# Mutations in a nanobody designed against quinol monooxygenase YgiN

The target was quinol monooxygenase YgiN from Actinomycetes.

Target sequence: MAHTALLHVTAKPGRGSEVISYYQATLSATRSRPGLIGLRVVRNVEDVNKFLLIEQWDSKADQAAYAEWRSTTPEVMAAFGEMIDSFSLDWWDEVNA

Starting nanobody, numbered sequentially along the chain: AVQLQASGGGFVQPGGSLRLSCAASGFTGRYYTMGWFRQAPGKEREFVSAINWRGGSTYYADSVKGRFTISRDNSKNTVYLQMNSLRAEDTATYYCAAIVRDPDTSKEDLYWGQGTQVTVSS

Co-folded model of the target and the binder:
């Protein structure tokens, strides 16, 4: 069963296009990670600096391994720290509705 | 909740040294990366330095290479920034930041600390 993670990203005012460019350059490696079933990147229609990455994983453990792999590249903090105000990732259960 | 407390700022003459500390509290997991940023009045926040949790790899903005050294004490969840050969253009509020994973909920968040003021003036 797929596990859904939502990554909320808010860019600094005026820096949203840099976030898009960053993902265009970097997400192919992410899409190749073991256990990633699906990944969608969407932007809020009312605030062009707000993004949501909708991630579906085979397990939370696969996402944890991805996060650990990502942490070996501290350039991520440098890039995001200069272009973003906030970022958080949380987990969501699918409900039958 | 995770809180990051930056300290060690102060007034110093050009050529002087300061050591900043950033301690994490309320923290029950692992940080993946901690780093320092700075913001001078009227300027955008800019990257200074970062260190990763596992390998201890360090990264520096070009403007501080050779003068600043980032280090860590993982047993205290603390990073340090040793700032040597300080210049007037280093005057800024310095902020620490961390990307942290909660081991119970598996949430990941970027946290910003309060700033500590560094003033370099003759």
């Amino acid at each position: 069963m797929a596990h859904t993670a939502l990554l909320h990203v808010t860019a600094k005012p005026g820096r949203g296009s840099e976030v898009i460019s960053y993902y265009q350059a970097t997400l192919s490696a992410t899409r190749s990670r073991p256990g990633l079933i699906g990944l969608r990147v969407v932007r809020n229609v009312e605030d062009v600096n707000k993004f949501l990455l909708i991630e579906q994983w085979d397990s939370k453990a696969d996402q944890a391994a991805y996060a650990e792999w990502r942490s070996t590249t501290p350039e991520v903090m440098a890039a995001f720290g200069e272009m973003i105000d906030s970022f958080s990732l949380d987990w969501w259960d699918e409900v039958n509705a | 909740a995770v809180q990051l407390q930056a300290s060690g700022g102060g007034f110093v003459q050009p050529g002087g040294s300061l050591r900043l500390s950033c301690a994490a509290s309320g923290f029950t997991g692992r940080y993946y990366t901690m780093g320092w940023f700075r913001q001078a009045p009227g300027k955008e926040r800019e990257f200074v330095s970062a260190i990763n949790w596992r390998g201890g790899s360090t990264y520096y903005a070009d403007s501080v290479k050779g003068r600043f050294t980032i280090s860590r004490d993982n047993s205290k969840n603390t990073v340090y920034l040793q700032m040597n050969s300080l210049r007037a253009e280093d005057t800024a509020t310095y902020y620490c930041a961390a990307i942290v994973r909660d081991p119970d909920t598996s949430k990941e968040d970027l946290y910003w600390g309060q700033g500590t003021q560094v003033t370099v003036s003759s």

All structures and outcomes below were predicted by computation, and none was checked by experiment.

## CDR3 along the target's strand, and CDR2 beside its helices

The first candidate, S57->D + A97->G + A98->R + K107->R, was a far poorer predicted binder than the starting nanobody. Originally, binder K107 lay against target D90, A97 and A98 grazed target M77, and S57 had no lasting contact. The mutant could not be placed reliably on the target, so no single mutation could be blamed.

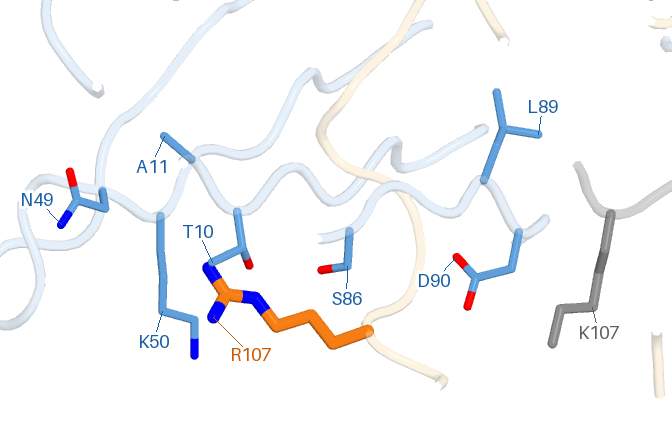
K107->R is overlaid on the earlier pose near target L89 and D90, with the old side chain gray, the new one orange and target residues blue. Throughout, dashed lines are the polar contacts of just the one model drawn; only those that persist from model to model count as bonds in the text.

With L110->R in CDR3, the modelled interface deteriorated sharply. L110 had formed a backbone-to-backbone hydrogen bond with target strand residue F87 and also packed against it. No dependable complex emerged with arginine, probably because a long, charged side chain suited this hydrophobic site poorly.

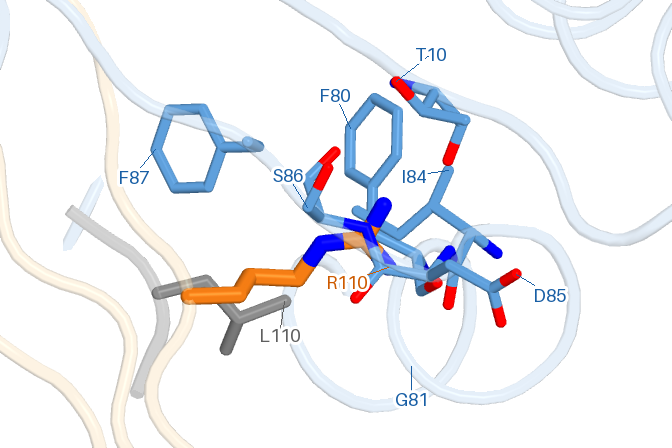
L110->R is superimposed on the earlier pose beside target F80, I84 and F87.

Y59->R in CDR2 left the modelled interface about as good as before and was not retained. Tyrosine had rested on target P74, and arginine rested on both P74 and E75. Its long aliphatic stem apparently stood in for the ring.

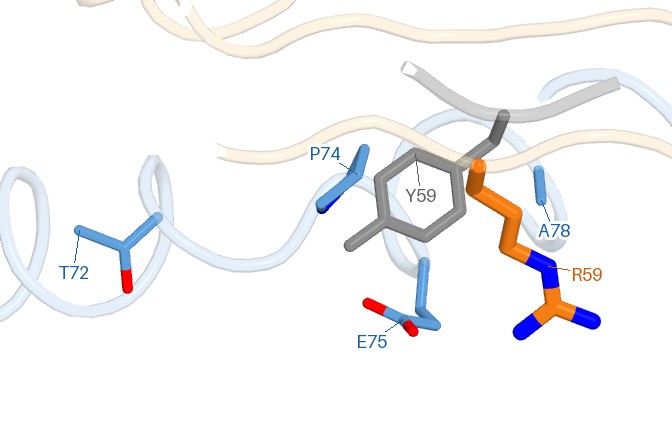
Y59->R is shown with target P74, E75 and A78.

S57->Y + L110->Y gave a much poorer predicted binder. S57 in CDR2 had no steady partner to lose, whereas L110 had sat against target F87, and the mutant's position on the target was uncertain. A large ring with a polar tip may have fitted badly at 110, although the tyrosine at 57 could also have contributed.

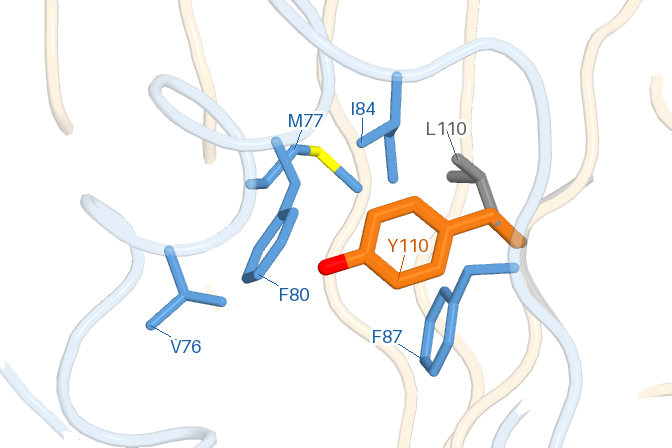
L110->Y is overlaid on the earlier pose near target M77, F80 and F87.

The modelled interface also deteriorated greatly with S106->D + E108->G in CDR3. Both positions kept their backbone hydrogen bonds, 106 to target W91 and 108 to target L89. However, position 106 stopped packing against W91, and glycine gave up the glutamate's hydrogen bond to target Q63 and salt bridge to target R70. Backbone pairing alone seemed insufficient, and glycine may also have loosened the loop.

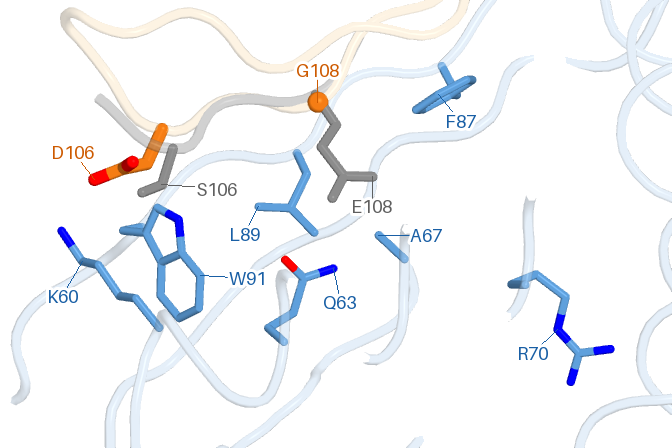
S106->D + E108->G is shown with target Q63, R70, L89 and W91.

## CDR1 and CDR3 at the helical face

R30->K + E108->L improved the modelled interface, and this candidate replaced the starting nanobody as the parent sequence. In CDR1, R30 had only brushed target E68, whereas K30 formed a salt bridge with it. L108 kept the backbone bond to target L89 but lost the polar contacts with target Q63 and R70, which were therefore dispensable in this combination. Leucine may have supplied hydrophobic bulk that glycine lacked, but the gain could not be assigned to either mutation alone.

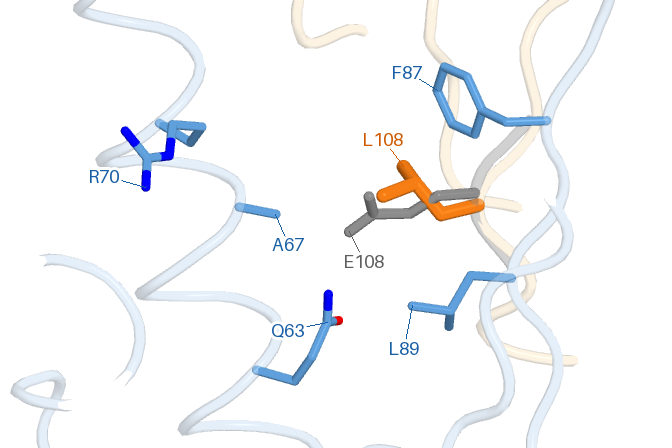
E108->L is shown among target Q63, R70, F87 and L89.

P103->Y in CDR3 made the new parent sequence a far poorer predicted binder. Neither side chain contacted the target consistently, although binder N52 lost its hydrogen bond to target S71. Local contacts did not explain the result; proline's rigid backbone may have helped shape the loop.

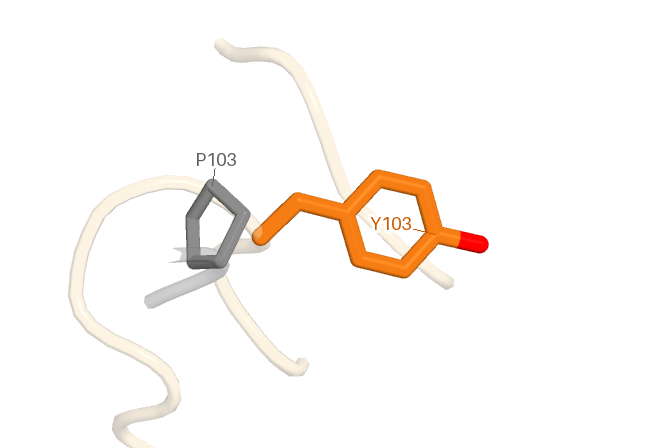
P103->Y is shown with no target residue near enough to draw.

After A97->L + R101->S, the modelled interface deteriorated severely. In the parent sequence, R101 hydrogen-bonded to target Q63 and lay against A64, while A97 scarcely reached target M77. The mutant had no reliably predicted arrangement. Lost reach at 101 and crowding at the base of CDR3 were both plausible causes.

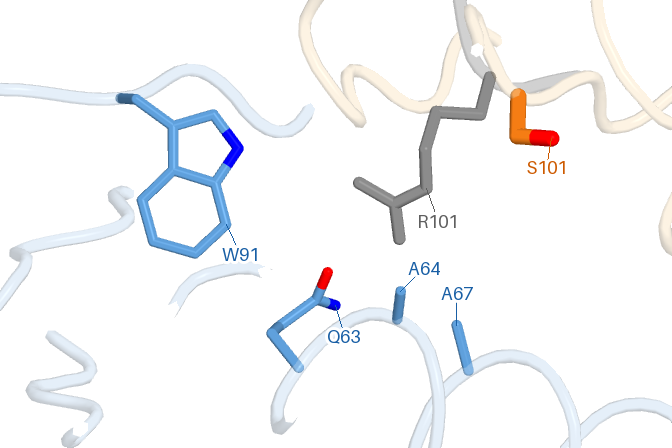
R101->S is superimposed on the earlier pose near target Q63 and A64.

I99->R likewise produced a much poorer predicted binder. This CDR3 isoleucine had nestled against target M77 and F87, whereas arginine met target F80 instead. Contacts shifted elsewhere: binder A50 gained target P74, N52 exchanged its bond to target S71 for one to the T72 backbone, Y32 lost target A67, and R45 lost a backbone bond to target K12. A charge in this hydrophobic patch probably disturbed the seating of the whole nanobody.

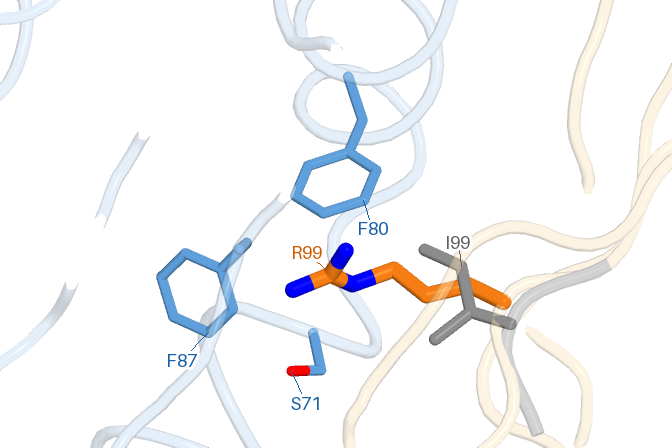
I99->R is shown near target S71, F80 and F87, with the earlier binder laid onto the new pose.

## CDR2 near target E68 and P74

A50->F + R54->W caused a large deterioration of the modelled interface. A50 had lightly touched target P74 and M77, and R54 had packed against target E68 in a salt bridge. No trustworthy complex was obtained with the two aromatic residues. Their bulk may have been too much for the available space, though neither was tried alone.

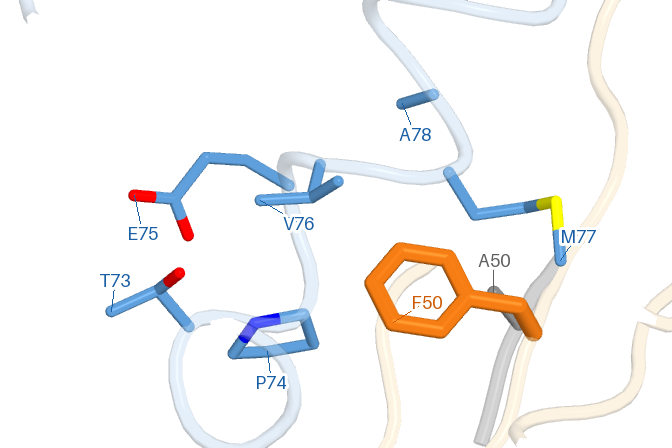
A50->F is overlaid on the earlier pose beside target P74 and M77.

R54->S gave a better predicted binder and was carried into the parent sequence. Serine replaced the arginine's packing and salt bridge at target E68 with a hydrogen bond to the same residue. A short polar side chain may have satisfied the glutamate at less cost than holding a long, flexible arginine in place.

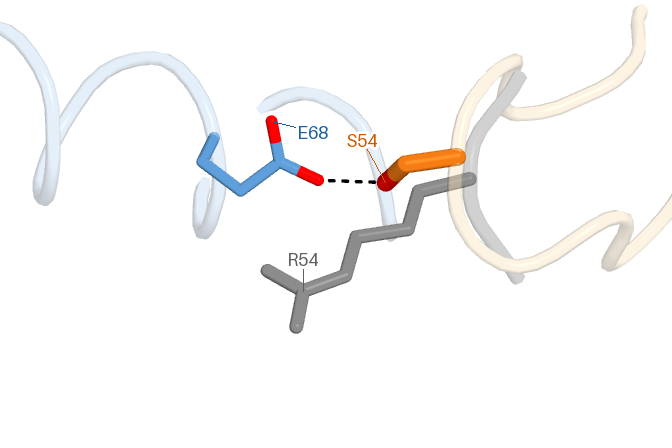
R54->S is shown next to target E68.

## The CDR loops around target S71 and D90

With S106->G + K107->R, the modelled interface deteriorated. R107 formed a salt bridge with target D90, which lysine had merely lain against, and G106 kept the backbone bond to target W91. Binder T105 and L108 gained contacts with target K60 and L89, but binder Y32, F37 and D109 lost contacts with target S71, M77 and S88, respectively. Added flexibility from glycine may have outweighed the new charge pair.

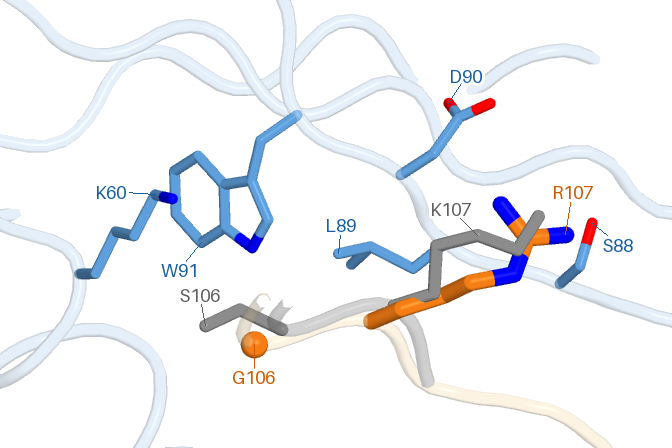
S106->G + K107->R is shown with target K60, D90 and W91.

Y32->L + S57->I + V100->I + K107->R improved the modelled interface, and all four mutations entered the parent sequence. L32 preserved the tyrosine's packing against target A67, E68 and S71. I57 reached target T72 and P74, where serine had made no steady contact, and R107 added a salt bridge to its packing against target D90. Position 100 still had no consistent partner.

Elsewhere, binder S106 gained packing against target W91, while K30 lost its salt bridge to target E68, and T33 and F37 drew away from target M77. The new hydrophobic contact and charge pair were plausible sources of the gain, but no mutation was isolated.

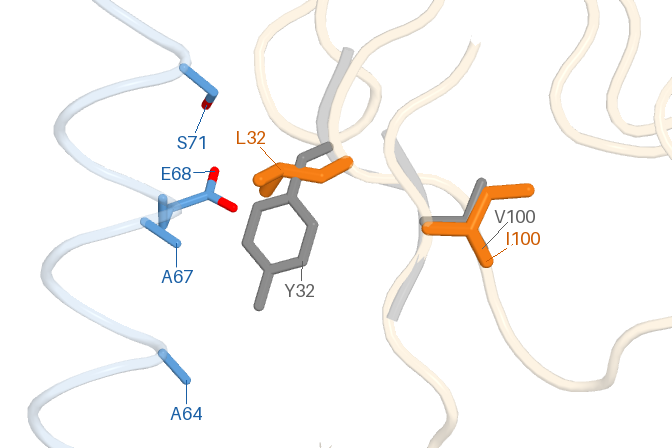
Y32->L + V100->I is shown with target A64, A67, E68 and S71.

I57->S + P103->D + S106->G + L108->E was a poorer predicted binder. S57 kept target P74 but lost T72, G106 kept its backbone bond to target W91 but lost the packing, and position 103 remained out of contact. E108 recovered the salt bridge to target R70 while retaining the contacts with F87 and L89. Binder T33, F37 and A50 closed on target M77, but L32 lost target A67 and E68, and N52 lost its bond to target S71. Again, an added salt bridge did not appear to offset the accompanying changes.

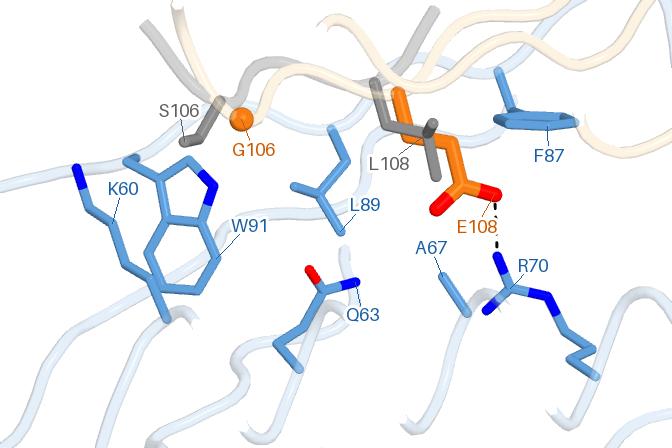
S106->G + L108->E is shown with target R70, F87, L89 and W91.

The modelled interface deteriorated markedly with L32->G. Leucine had covered target A67, E68 and S71, whereas glycine only skimmed S71. New contacts from binder T33 and I99 to target M77, and from R45 to the target G81 backbone, did not compensate. This single mutation suggested that CDR1 needed a substantial side chain against the helix.

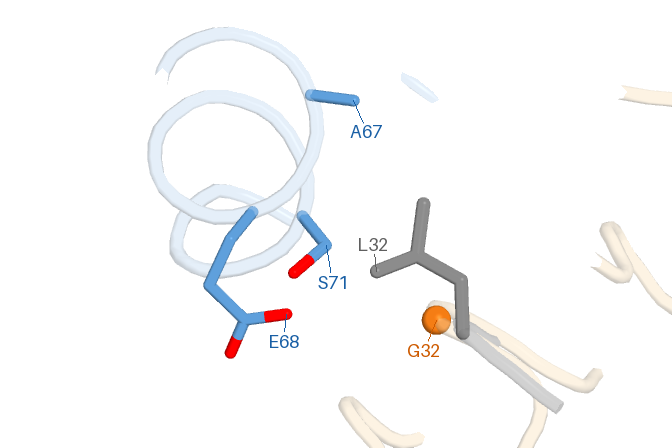
L32->G is shown facing target A67, E68 and S71.

L32->I + T58->V left predicted binding essentially unchanged, and the parent sequence was kept. I32 touched target A67, E68 and S71 more lightly than leucine had, and V58 lost the threonine's marginal contact with target P74. Binder N52 also stopped packing against target S71, and S54 lost its bond to target E68. The contacts did not explain why these losses cost so little, although isoleucine, unlike glycine, preserved hydrophobic bulk.

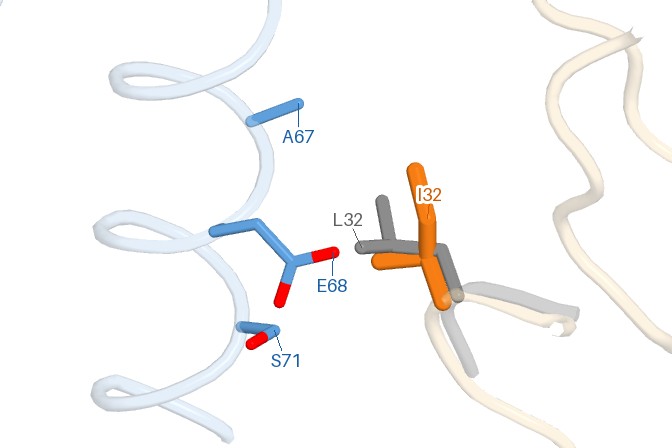
L32->I is shown beside target A67, E68 and S71.

## The interface as a whole

The best candidate carried R30->K + Y32->L + R54->S + S57->I + V100->I + K107->R + E108->L. It was a far better predicted binder than the starting nanobody, and its interface was modelled with confidence.

Final sequence: AVQLQASGGGFVQPGGSLRLSCAASGFTGKYLTMGWFRQAPGKEREFVSAINWSGGITYYADSVKGRFTISRDNSKNTVYLQMNSLRAEDTATYYCAAIIRDPDTSRLDLYWGQGTQVTVSS

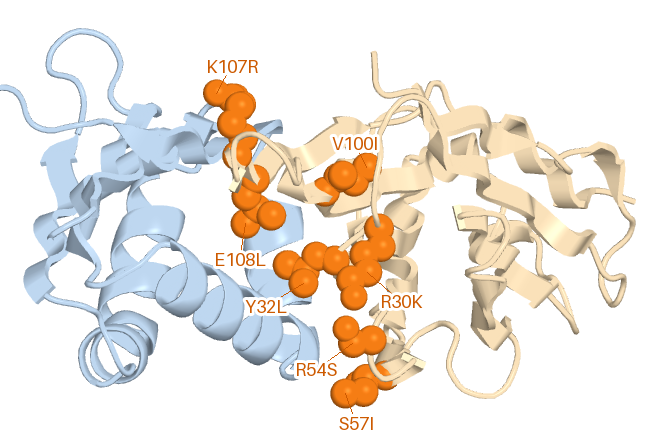
The final complex is shown with the target pale blue, the binder pale orange and the side chains that differ from the start as orange spheres.

The predictions favored a CDR3 running along the target's strand, with backbone hydrogen bonds from binder L110, L108 and S106 to target F87, L89 and W91. Aliphatic side chains at binder 99, 108 and 110 packed around target F87, while R107 paired with target D90 and R101 reached target Q63.

On the target's helical face, they favored hydrophobic bulk at binder 32 and a small polar residue at 54, alongside N52 bonded to target S71 and both I57 and Y59 resting on target P74. The framework also took part, although it was never varied: binder E44 and R45 formed salt bridges with target R15 and D85, F37 and F47 covered target A78, G81 and E82, and W112 bonded to the target D85 backbone.

The clearest changes to avoid, according to the predictions, were arginine at binder 99 or 110, glycine at 32 and tyrosine in place of P103. Combinations that enlarged A50, replaced A97, shortened R101, replaced S106 or put glycine at 108 also fared poorly, though the individual causes were unresolved. Overall, hydrophobic fit and a preserved loop shape appeared to count for more than additional salt bridges.